User: What surface does this nanobody cover on its target, a DUF86 domain-containing protein from the Bacteroidota/Chlorobiota group?

Target: MTLKKRNYRIYLEDIHLSMTRIVEYVGDISFDGFKQNHLIIDAVVRNFEIIGEASKNIPEQIKEKYPEIPWKKMYSLRNLMSHEYFGVDYEMIWEIITSDLPQNIKDMSKILKAE

Starting nanobody: QVQLQESGGGLVAAGGSLRLSCAASGNVSRIKVMGWYRQAPGKERELVASIPSDGRTNYADSVKGRFTISRDNAKNTVYLAMASLKPEDTAVYYCAASRNLMGYYDSSDEDLWDYWGQGTQVTVSS

Co-folded model of the target and the binder:
């Protein structure tokens, strides 16, 4: 399969950068601090949306090569954040930031070095 | 690669109790969520209960108050204590696990779970 170009690397970089920004924005605050700071919440939500949208542009061949990245889950999370049916579950967002993102960032760093 | 092994299924009379177990083995360090699904004859799989590593649980409305999910992190094992069993609880019960919390709050989408067990039959006689 011929990949269209290496411009999918730009989307990998966007994913990695946005993940890194989320972790930086929350820094050392507590969940209570996060929950009360709608500026940080809005910035976090926007970066999850960027991550999910960028994941659409990653070729399937790349997604299959790196199954450790939750490509489908990233897009599903973006869709949930774009729909305000039940509101944003800040506890779940916080748990994703503190439990998932550190390893996701490490995995993305390895991918960027390999690609 | 993670393998999930269910145990504890069987035949029980209505009103009775069972306790299912699911032991995870292999590369278990990245498992963030474990849960139970069930599939009754002629029906689609449905979420029964789920538990993330930090202990917050989720239950289907049909089992709230009767089923309890719990987790032994040292053994990488999740349990489902089932009480006040009804014939409609008859199903194959499947253990599932995910490497990410991202799929946790969309627990109805079974495609977001990374690993599945083989299933254990629970039959509740009237």
């Amino acid at each position: 399969m011929t990949l269209k170009k290496r411009n999918y690397r730009i989307y990998l970089e966007d994913i990695h950068l946005s993940m890194t920004r989320i972790v930086e924005y929350v820094g050392d605050i507590s969940f209570d601090g996060f929950k009360q700071n709608h500026l940080i919440i809005d910035a976090v939500v926007r970066n999850f949306e960027i991550i999910g949208e960028a994941s659409k542009n990653i070729p399937e061949q790349i997604k299959e090569k790196y199954p450790e990245i939750p490509w489908k889950k990233m897009y599903s999370l973006r869709n949930l954040m774009s729909h305000e049916y039940f509101g944003v579950d800040y506890e779940m967002i916080w748990e994703i930031i503190t439990s998932d993102l550190p390893q996701n960032i490490k995995d993305m760093s390895k991918i960027l070095k390999a690609e | 690669q993670v393998q999930l092994q269910e145990s504890g299924g069987g035949l029980v009379a209505a009103g009775g109790s069972l306790r299912l177990s699911c032991a995870a083995s292999g590369n278990v360090s990245r498992i963030k969520v474990m849960g139970w699904y069930r599939q009754a004859p002629g029906k689609e799989r449905e979420l029964v209960a789920s538990i993330p590593s930090d202990g917050r649980t989720n239950y289907a409305d049909s089992v709230k108050g009767r089923f309890t999910i719990s987790r032994d992190n040292a053994k990488n094992t999740v349990y489902l204590a089932m009480a006040s069993l009804k014939p409609e609880d008859t199903a194959v019960y499947y253990c599932a696990a995910s490497r990410n919390l991202m799929g946790y709050y969309d627990s109805s989408d079974e495609d977001l779970w990374d690993y599945w067990g083989q299933g254990t039959q629970v039959t509740v006689s009237s």

Expert: It covers a mostly helical patch where the target's nonpolar M74, L77, M92 and I96 lie among charged K72, K73, E95 and D100. The binder's CDR3 loop makes most of the contacts, helped by CDR1 and CDR2. Numbering is sequential along each chain, with no antibody scheme. All structures and binding changes here are computed, and none is confirmed by measurement.

User: Is K32A/D114Q in the binder likely to strengthen binding?

Expert: No, it is predicted to weaken it. In CDR1, K32 forms a salt bridge with target D100 and a hydrogen bond to the backbone of target S99. In CDR3, D114 pairs with target K73. The replacements remove both charges, a plausible cost, but the variant has no reliable pose and the two effects cannot be separated.

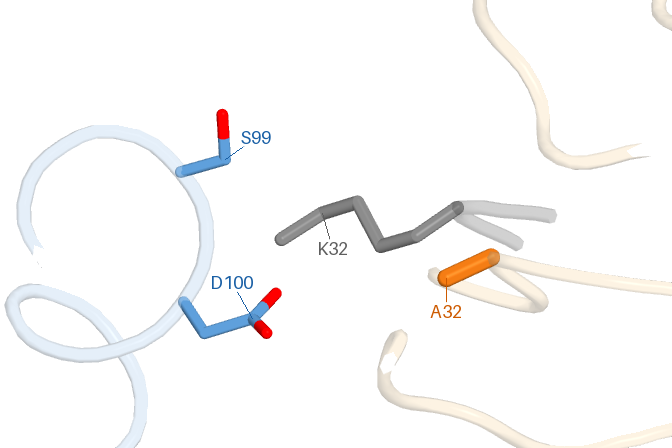
K32A beside target S99 and D100, with the old side chain gray, the new one orange and target residues blue. Each close-up shows one of several predicted models, with close polar atoms joined by dashes; the description keeps to bonds found in a majority of the models.

User: Should I expect Y105Q to boost binding?

Expert: No, expect a decline. Y105 in CDR3 rests against target M92. Glutamine's placement is uncertain, but a polar amide is probably a poorer partner for that greasy methionine.

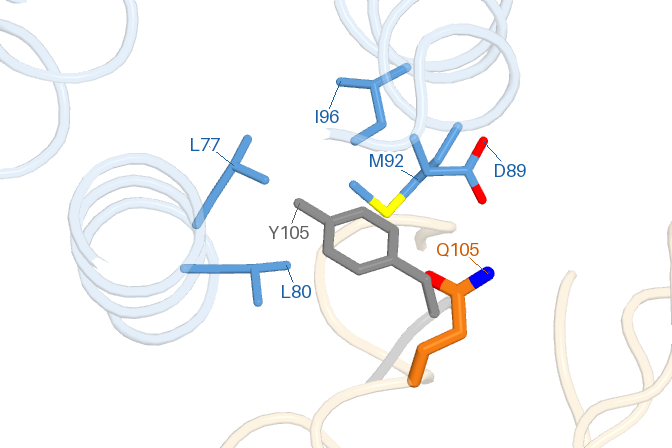
Y105Q with target L77, L80, D89, M92 and I96.

User: Does Y104G/Y105R/L112N tighten or loosen the modelled complex?

Expert: It loosens the modelled complex. Among these CDR3 residues, Y104 has no steady contact, Y105 meets target M92, and L112 lies against target K72 and K73, with a backbone hydrogen bond to the latter. Losing so much nonpolar surface may hurt, though the variant cannot be placed confidently and no single replacement can be blamed.

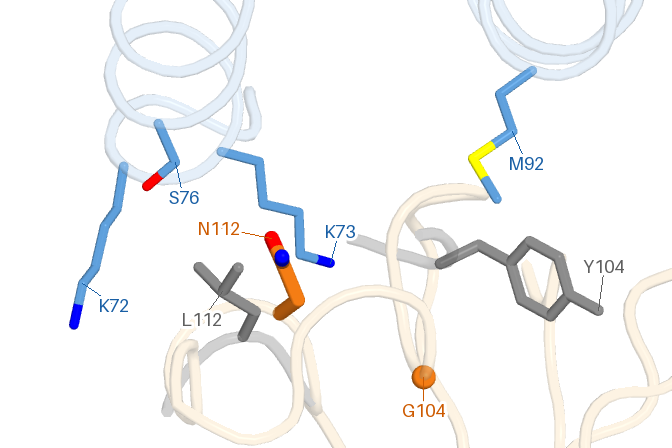
L112N and Y104G laid onto the earlier pose, with target K72, K73, S76 and M92.

User: Rank G103A against the parent sequence, the best so far: which binds more strongly?

Expert: The parent sequence is predicted to bind more strongly. G103 in CDR3 only grazes target K73, and the alanine variant has no dependable pose, so contacts do not explain this. The loop may need a backbone shape that glycine adopts more easily.

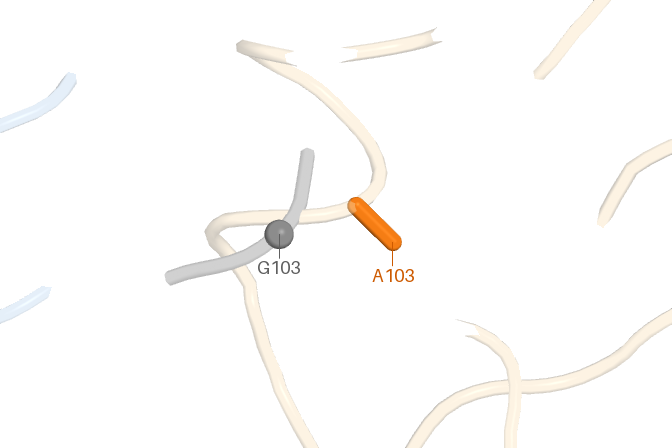
G103A laid onto the earlier pose, with no target residue near enough to draw.

User: If we swap in Y105V/D114N, does the binder hold on any differently?

Expert: Yes, it is predicted to lose hold. Valine may be too short to replace Y105 against target M92, and neutral asparagine cannot keep D114's salt bridge to target K73. Either could matter, and the new contacts are uncertain.

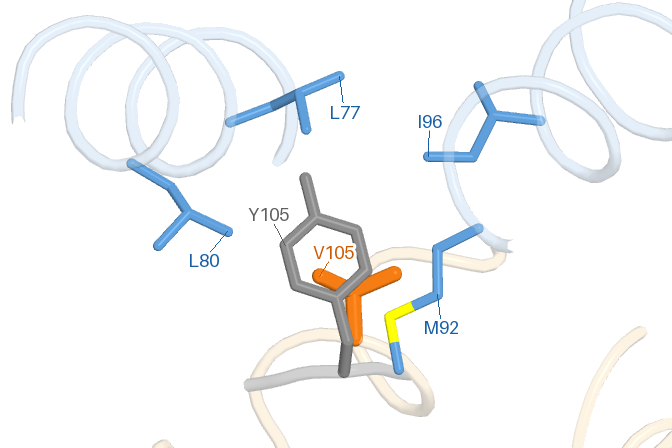
Y105V laid onto the earlier pose, with target L77, L80, M92 and I96.

User: Is binding lost with N100F?

Expert: Yes, predicted binding declines, so the starting design remains the parent sequence. The binder's N100, in CDR3, sits against target P70 and D100. Phenylalanine trades a small polar amide for a ring that cannot hydrogen-bond, but without a trustworthy pose the cause stays open.

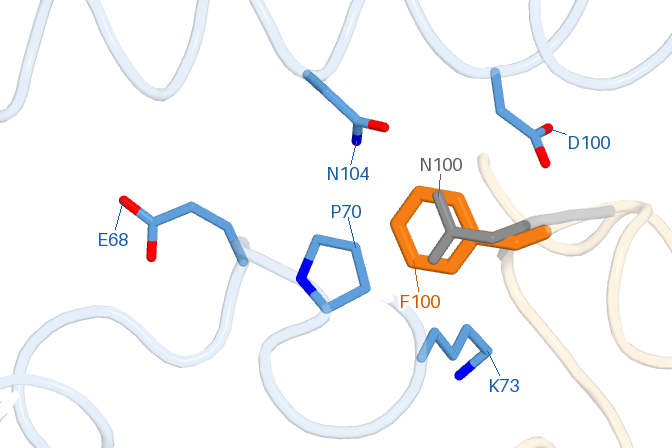
N100F with target E68, P70, K73, D100 and N104.

User: Is D54S/N100W/Y104F likely to strengthen binding?

Expert: Yes, the prediction is stronger binding, and this becomes the parent sequence. W100 keeps the contacts with target P70 and D100 and also reaches target K73, Q103 and N104. In CDR2, S54 brushes target E95 where D54 has no steady partner, perhaps easing repulsion between acids. Binder position 104 has no steady contact before or after. The gain comes although binder R30 loses its salt bridge to target D107, R56 its packing on target E91, and S98 its hydrogen bond to target K73. Tryptophan's broad ring and polar NH may suit this partly polar patch better than phenylalanine, but this round does not isolate it.

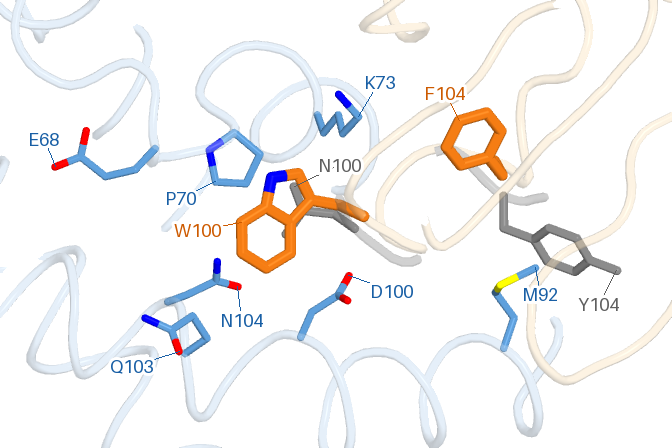
N100W and Y104F with target P70, K73, M92, D100, Q103 and N104.

User: Should I expect S98N to boost binding?

Expert: Yes, a boost is predicted, and N98 is carried forward. Serine and asparagine at this CDR3 position both make only glancing contact with target K73, so the contacts leave the gain unexplained.

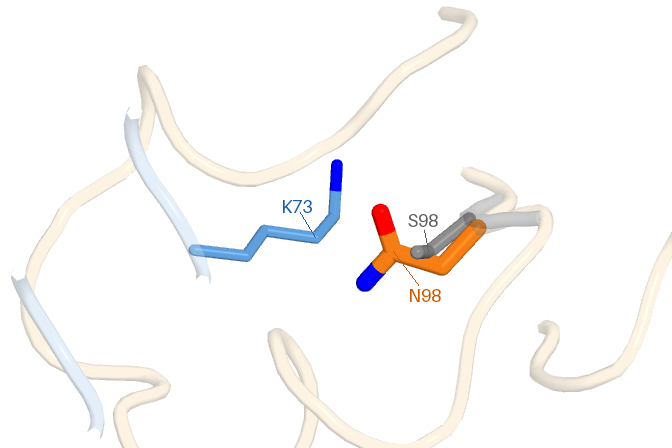
S98N beside target K73.

User: In the model, does Y105L tighten or loosen the complex?

Expert: It tightens the modelled complex and joins the parent sequence. By now Y105 contacts target M92 and I96 and hydrogen-bonds to target E95. Leucine instead lies against target D89 and M92, and the binder's F104 settles onto that methionine too. A snugger nonpolar fit may outweigh the losses, which include the salt bridges from binder R56 and D111 to target E91 and K72, and binder M102's contact with target I96.

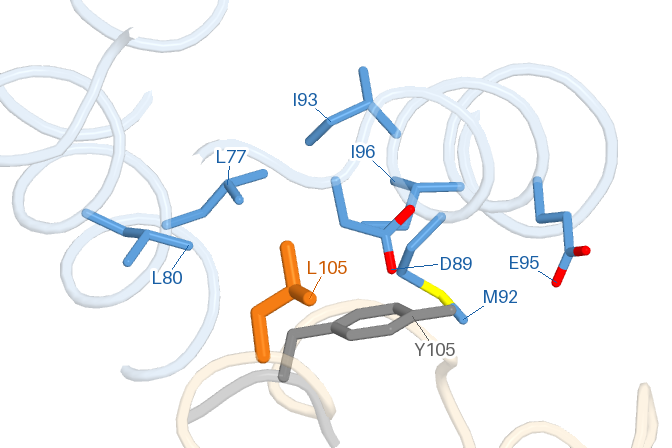
Y105L with target L77, D89, M92, E95 and I96.

User: Which binds more strongly, N98Y/M102Q or the parent sequence?

Expert: The parent sequence, by a wide predicted margin. N98 now leans on target K73, while M102 in CDR3 nestles among target K73, M74 and L77. The variant has no reliable pose. Glutamine may be too polar for that site, or tyrosine too bulky for its own.

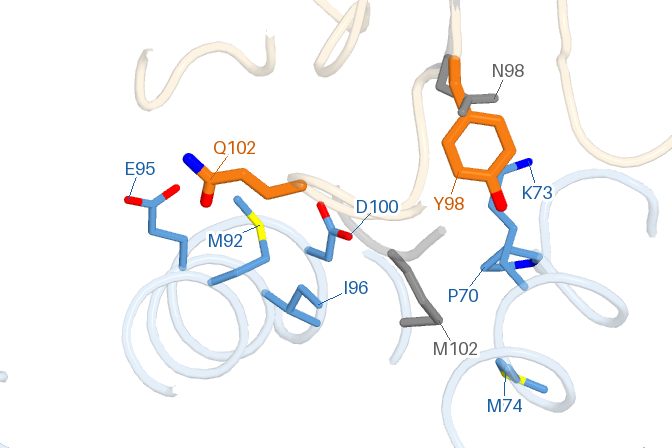
M102Q and N98Y laid onto the earlier pose, with target P70, K73, M74, I96 and D100.

User: Does K32R/M102Y change how well the binder holds on?

Expert: Yes, its predicted hold is far weaker. R32 keeps the salt bridge to target D100 but drops lysine's hydrogen bonds to target S99. Y102 touches more of the target than methionine and hydrogen-bonds to target N104, yet loses the backbone bond to target D100. Binder L112 also loses its backbone bond to target K73. The larger side chains may push the loops out of register, which added contact would not repay.

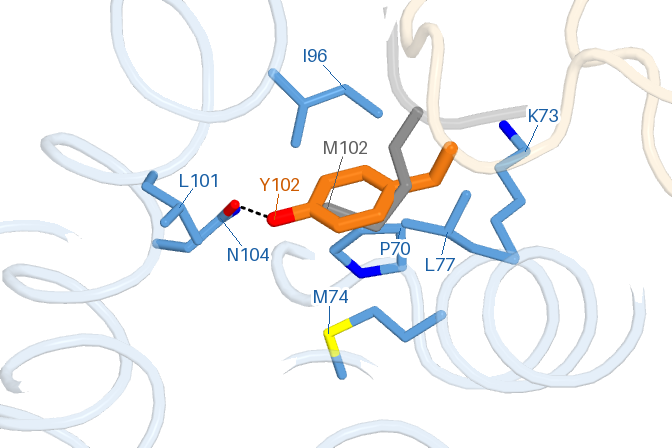
M102Y with target P70, K73, M74, L77, I96 and N104.

User: Is binding lost with G103Q?

Expert: Yes, computed binding falls sharply. Glutamine presses on target K73, which glycine only skims, and binder M102 regains target I96. However, binder S54 loses a hydrogen bond to target E95, and binder D106 and L112 lose their hydrogen bond and packing, respectively, with target S76. As with alanine, a side chain here may distort the loop.

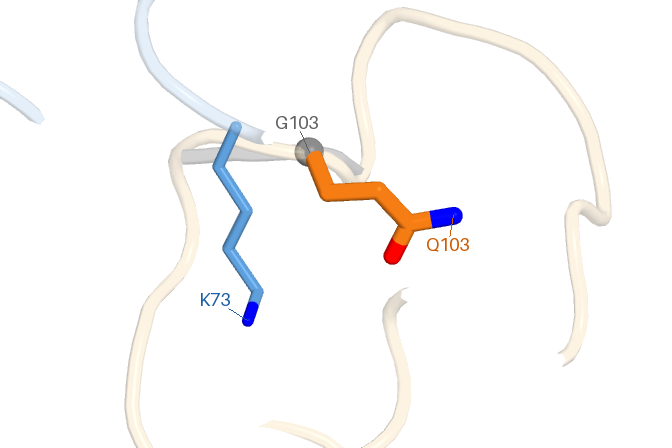
G103Q beside target K73.

User: Is R30S likely to strengthen binding?

Expert: No, it is predicted to be about neutral, and the parent sequence stays. R30 in CDR1 now just brushes target Q103, and serine has no steady contact, so there seems little to lose.

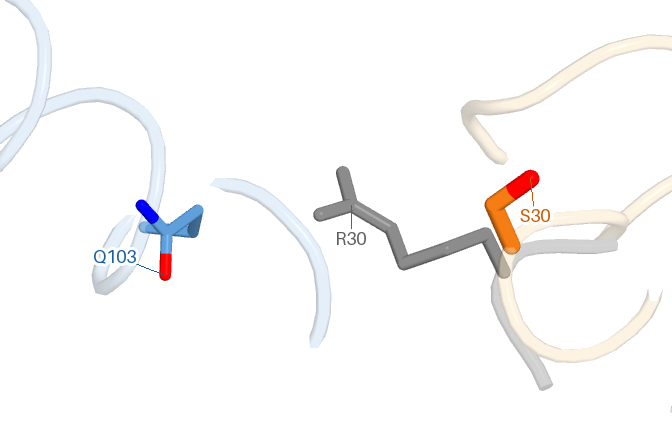
R30S beside target Q103.

User: Should I expect a boost from P52I/D109N?

Expert: Yes, expect a boost, and both replacements are kept. In CDR2, I52 rests on target M92 as proline does, and binder R56 now joins it there. Position 109 in CDR3 has no steady contact either way. Fuller coverage of the methionine is a plausible reason, but neither replacement appears alone.

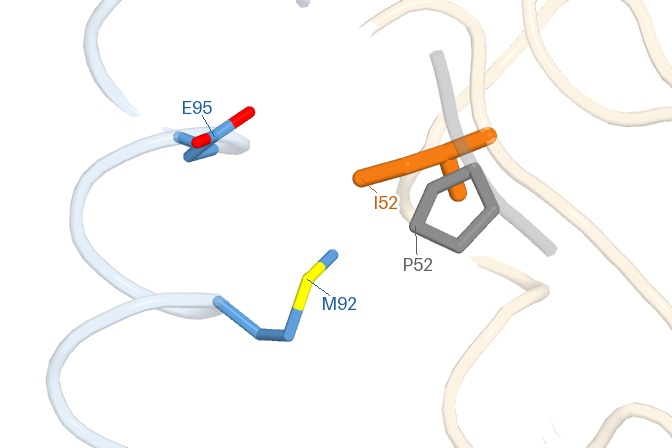
P52I with target M92 and E95.

User: Does L101F/M102I/L105M tighten or loosen the modelled complex?

Expert: It loosens the modelled complex greatly. In CDR3, F101 adds target M92, S99 and D100 to leucine's packing on target E95, M105 adds target L77, and I102 loses target P70. The backbone bonds to target D100 survive, but binder K32 loses its bond to the side chain of target S99, and binder N98 its packing on target K73. All remain nonpolar, so shape may be the problem, though the replacement responsible is unclear.

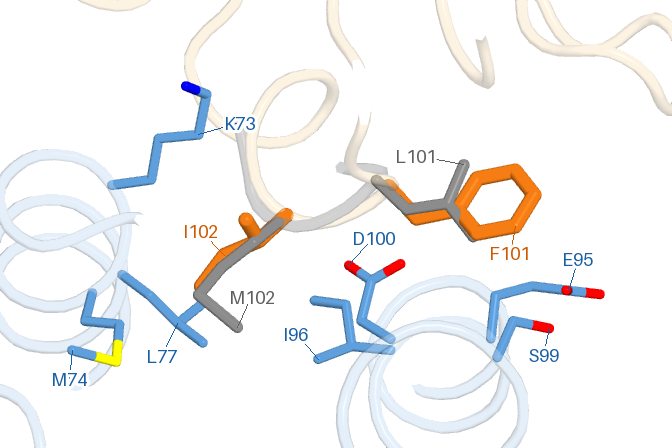
M102I and L101F with target K73, M74, L77, E95, I96, S99 and D100.

User: How does R30K rank against the parent sequence?

Expert: They look equivalent in the prediction, so R30 stays. Lysine keeps the charge but gives up the faint contact with target Q103. Like serine, it suggests that this position contributes little.

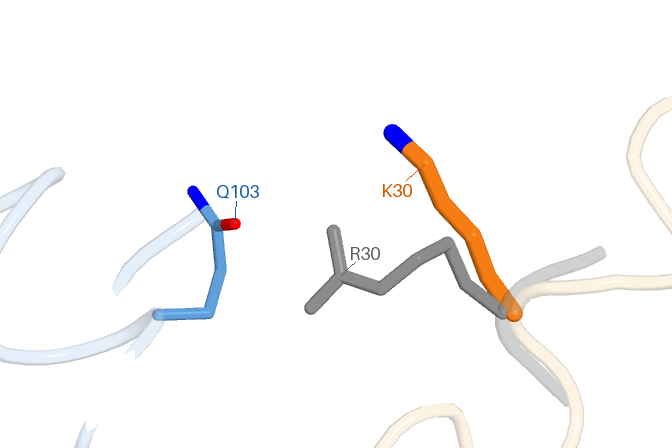
R30K beside target Q103.

User: If we swap in K32I, does the binder hold on any differently?

Expert: Yes, it is expected to lose hold. Isoleucine makes no steady contact, forfeiting lysine's salt bridge to target D100 and hydrogen bonds to target S99. Binder R30 picks up a salt bridge to target D100, apparently without making up the difference.

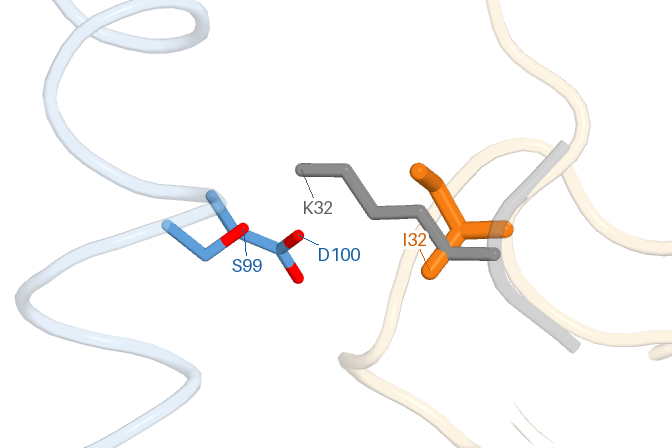
K32I with target S99 and D100.

User: Which design is best overall?

Expert: The one carrying P52I/D54S/S98N/N100W/Y104F/Y105L/D109N. It is predicted to bind far better than the start, with a confidently modelled interface.

Final nanobody: QVQLQESGGGLVAAGGSLRLSCAASGNVSRIKVMGWYRQAPGKERELVASIISSGRTNYADSVKGRFTISRDNAKNTVYLAMASLKPEDTAVYYCAANRWLMGFLDSSNEDLWDYWGQGTQVTVSS

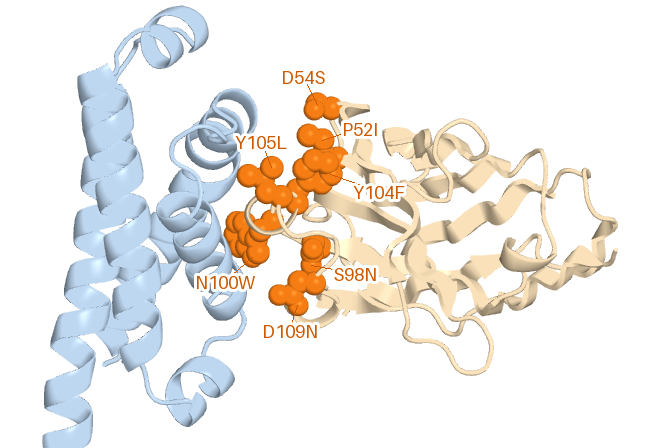
The whole final complex, with the target pale blue, the binder pale orange and side chains that differ from the start as orange spheres.

User: What does this target want from a binder?

Expert: The predictions favor a closely fitted, largely nonpolar CDR3 held by polar anchors. Binder W100 spreads across target P70, K73, D100, Q103 and N104. Flexible M102 fits against target M74, L77 and I96, while its backbone and that of binder L101 hydrogen-bond to target D100. Binder I52, R56, F104 and L105 gather around target M92, with leucine preferred to tyrosine or glutamine at 105.

Among the polar positions, they favor lysine at binder 32, which engages both target S99 and D100, and asparagine over serine at 98. Binder D114 and L112 hold target K73, D106 bonds to target S76, and R56 pairs with target D89, although no round isolates their contributions. Binder position 30 tolerates serine or lysine.

The predictions argue against replacing the binder's G103 or K32, and every combination that alters M102 fares far worse. Extra contact that costs existing hydrogen bonds is often a poor trade on this surface.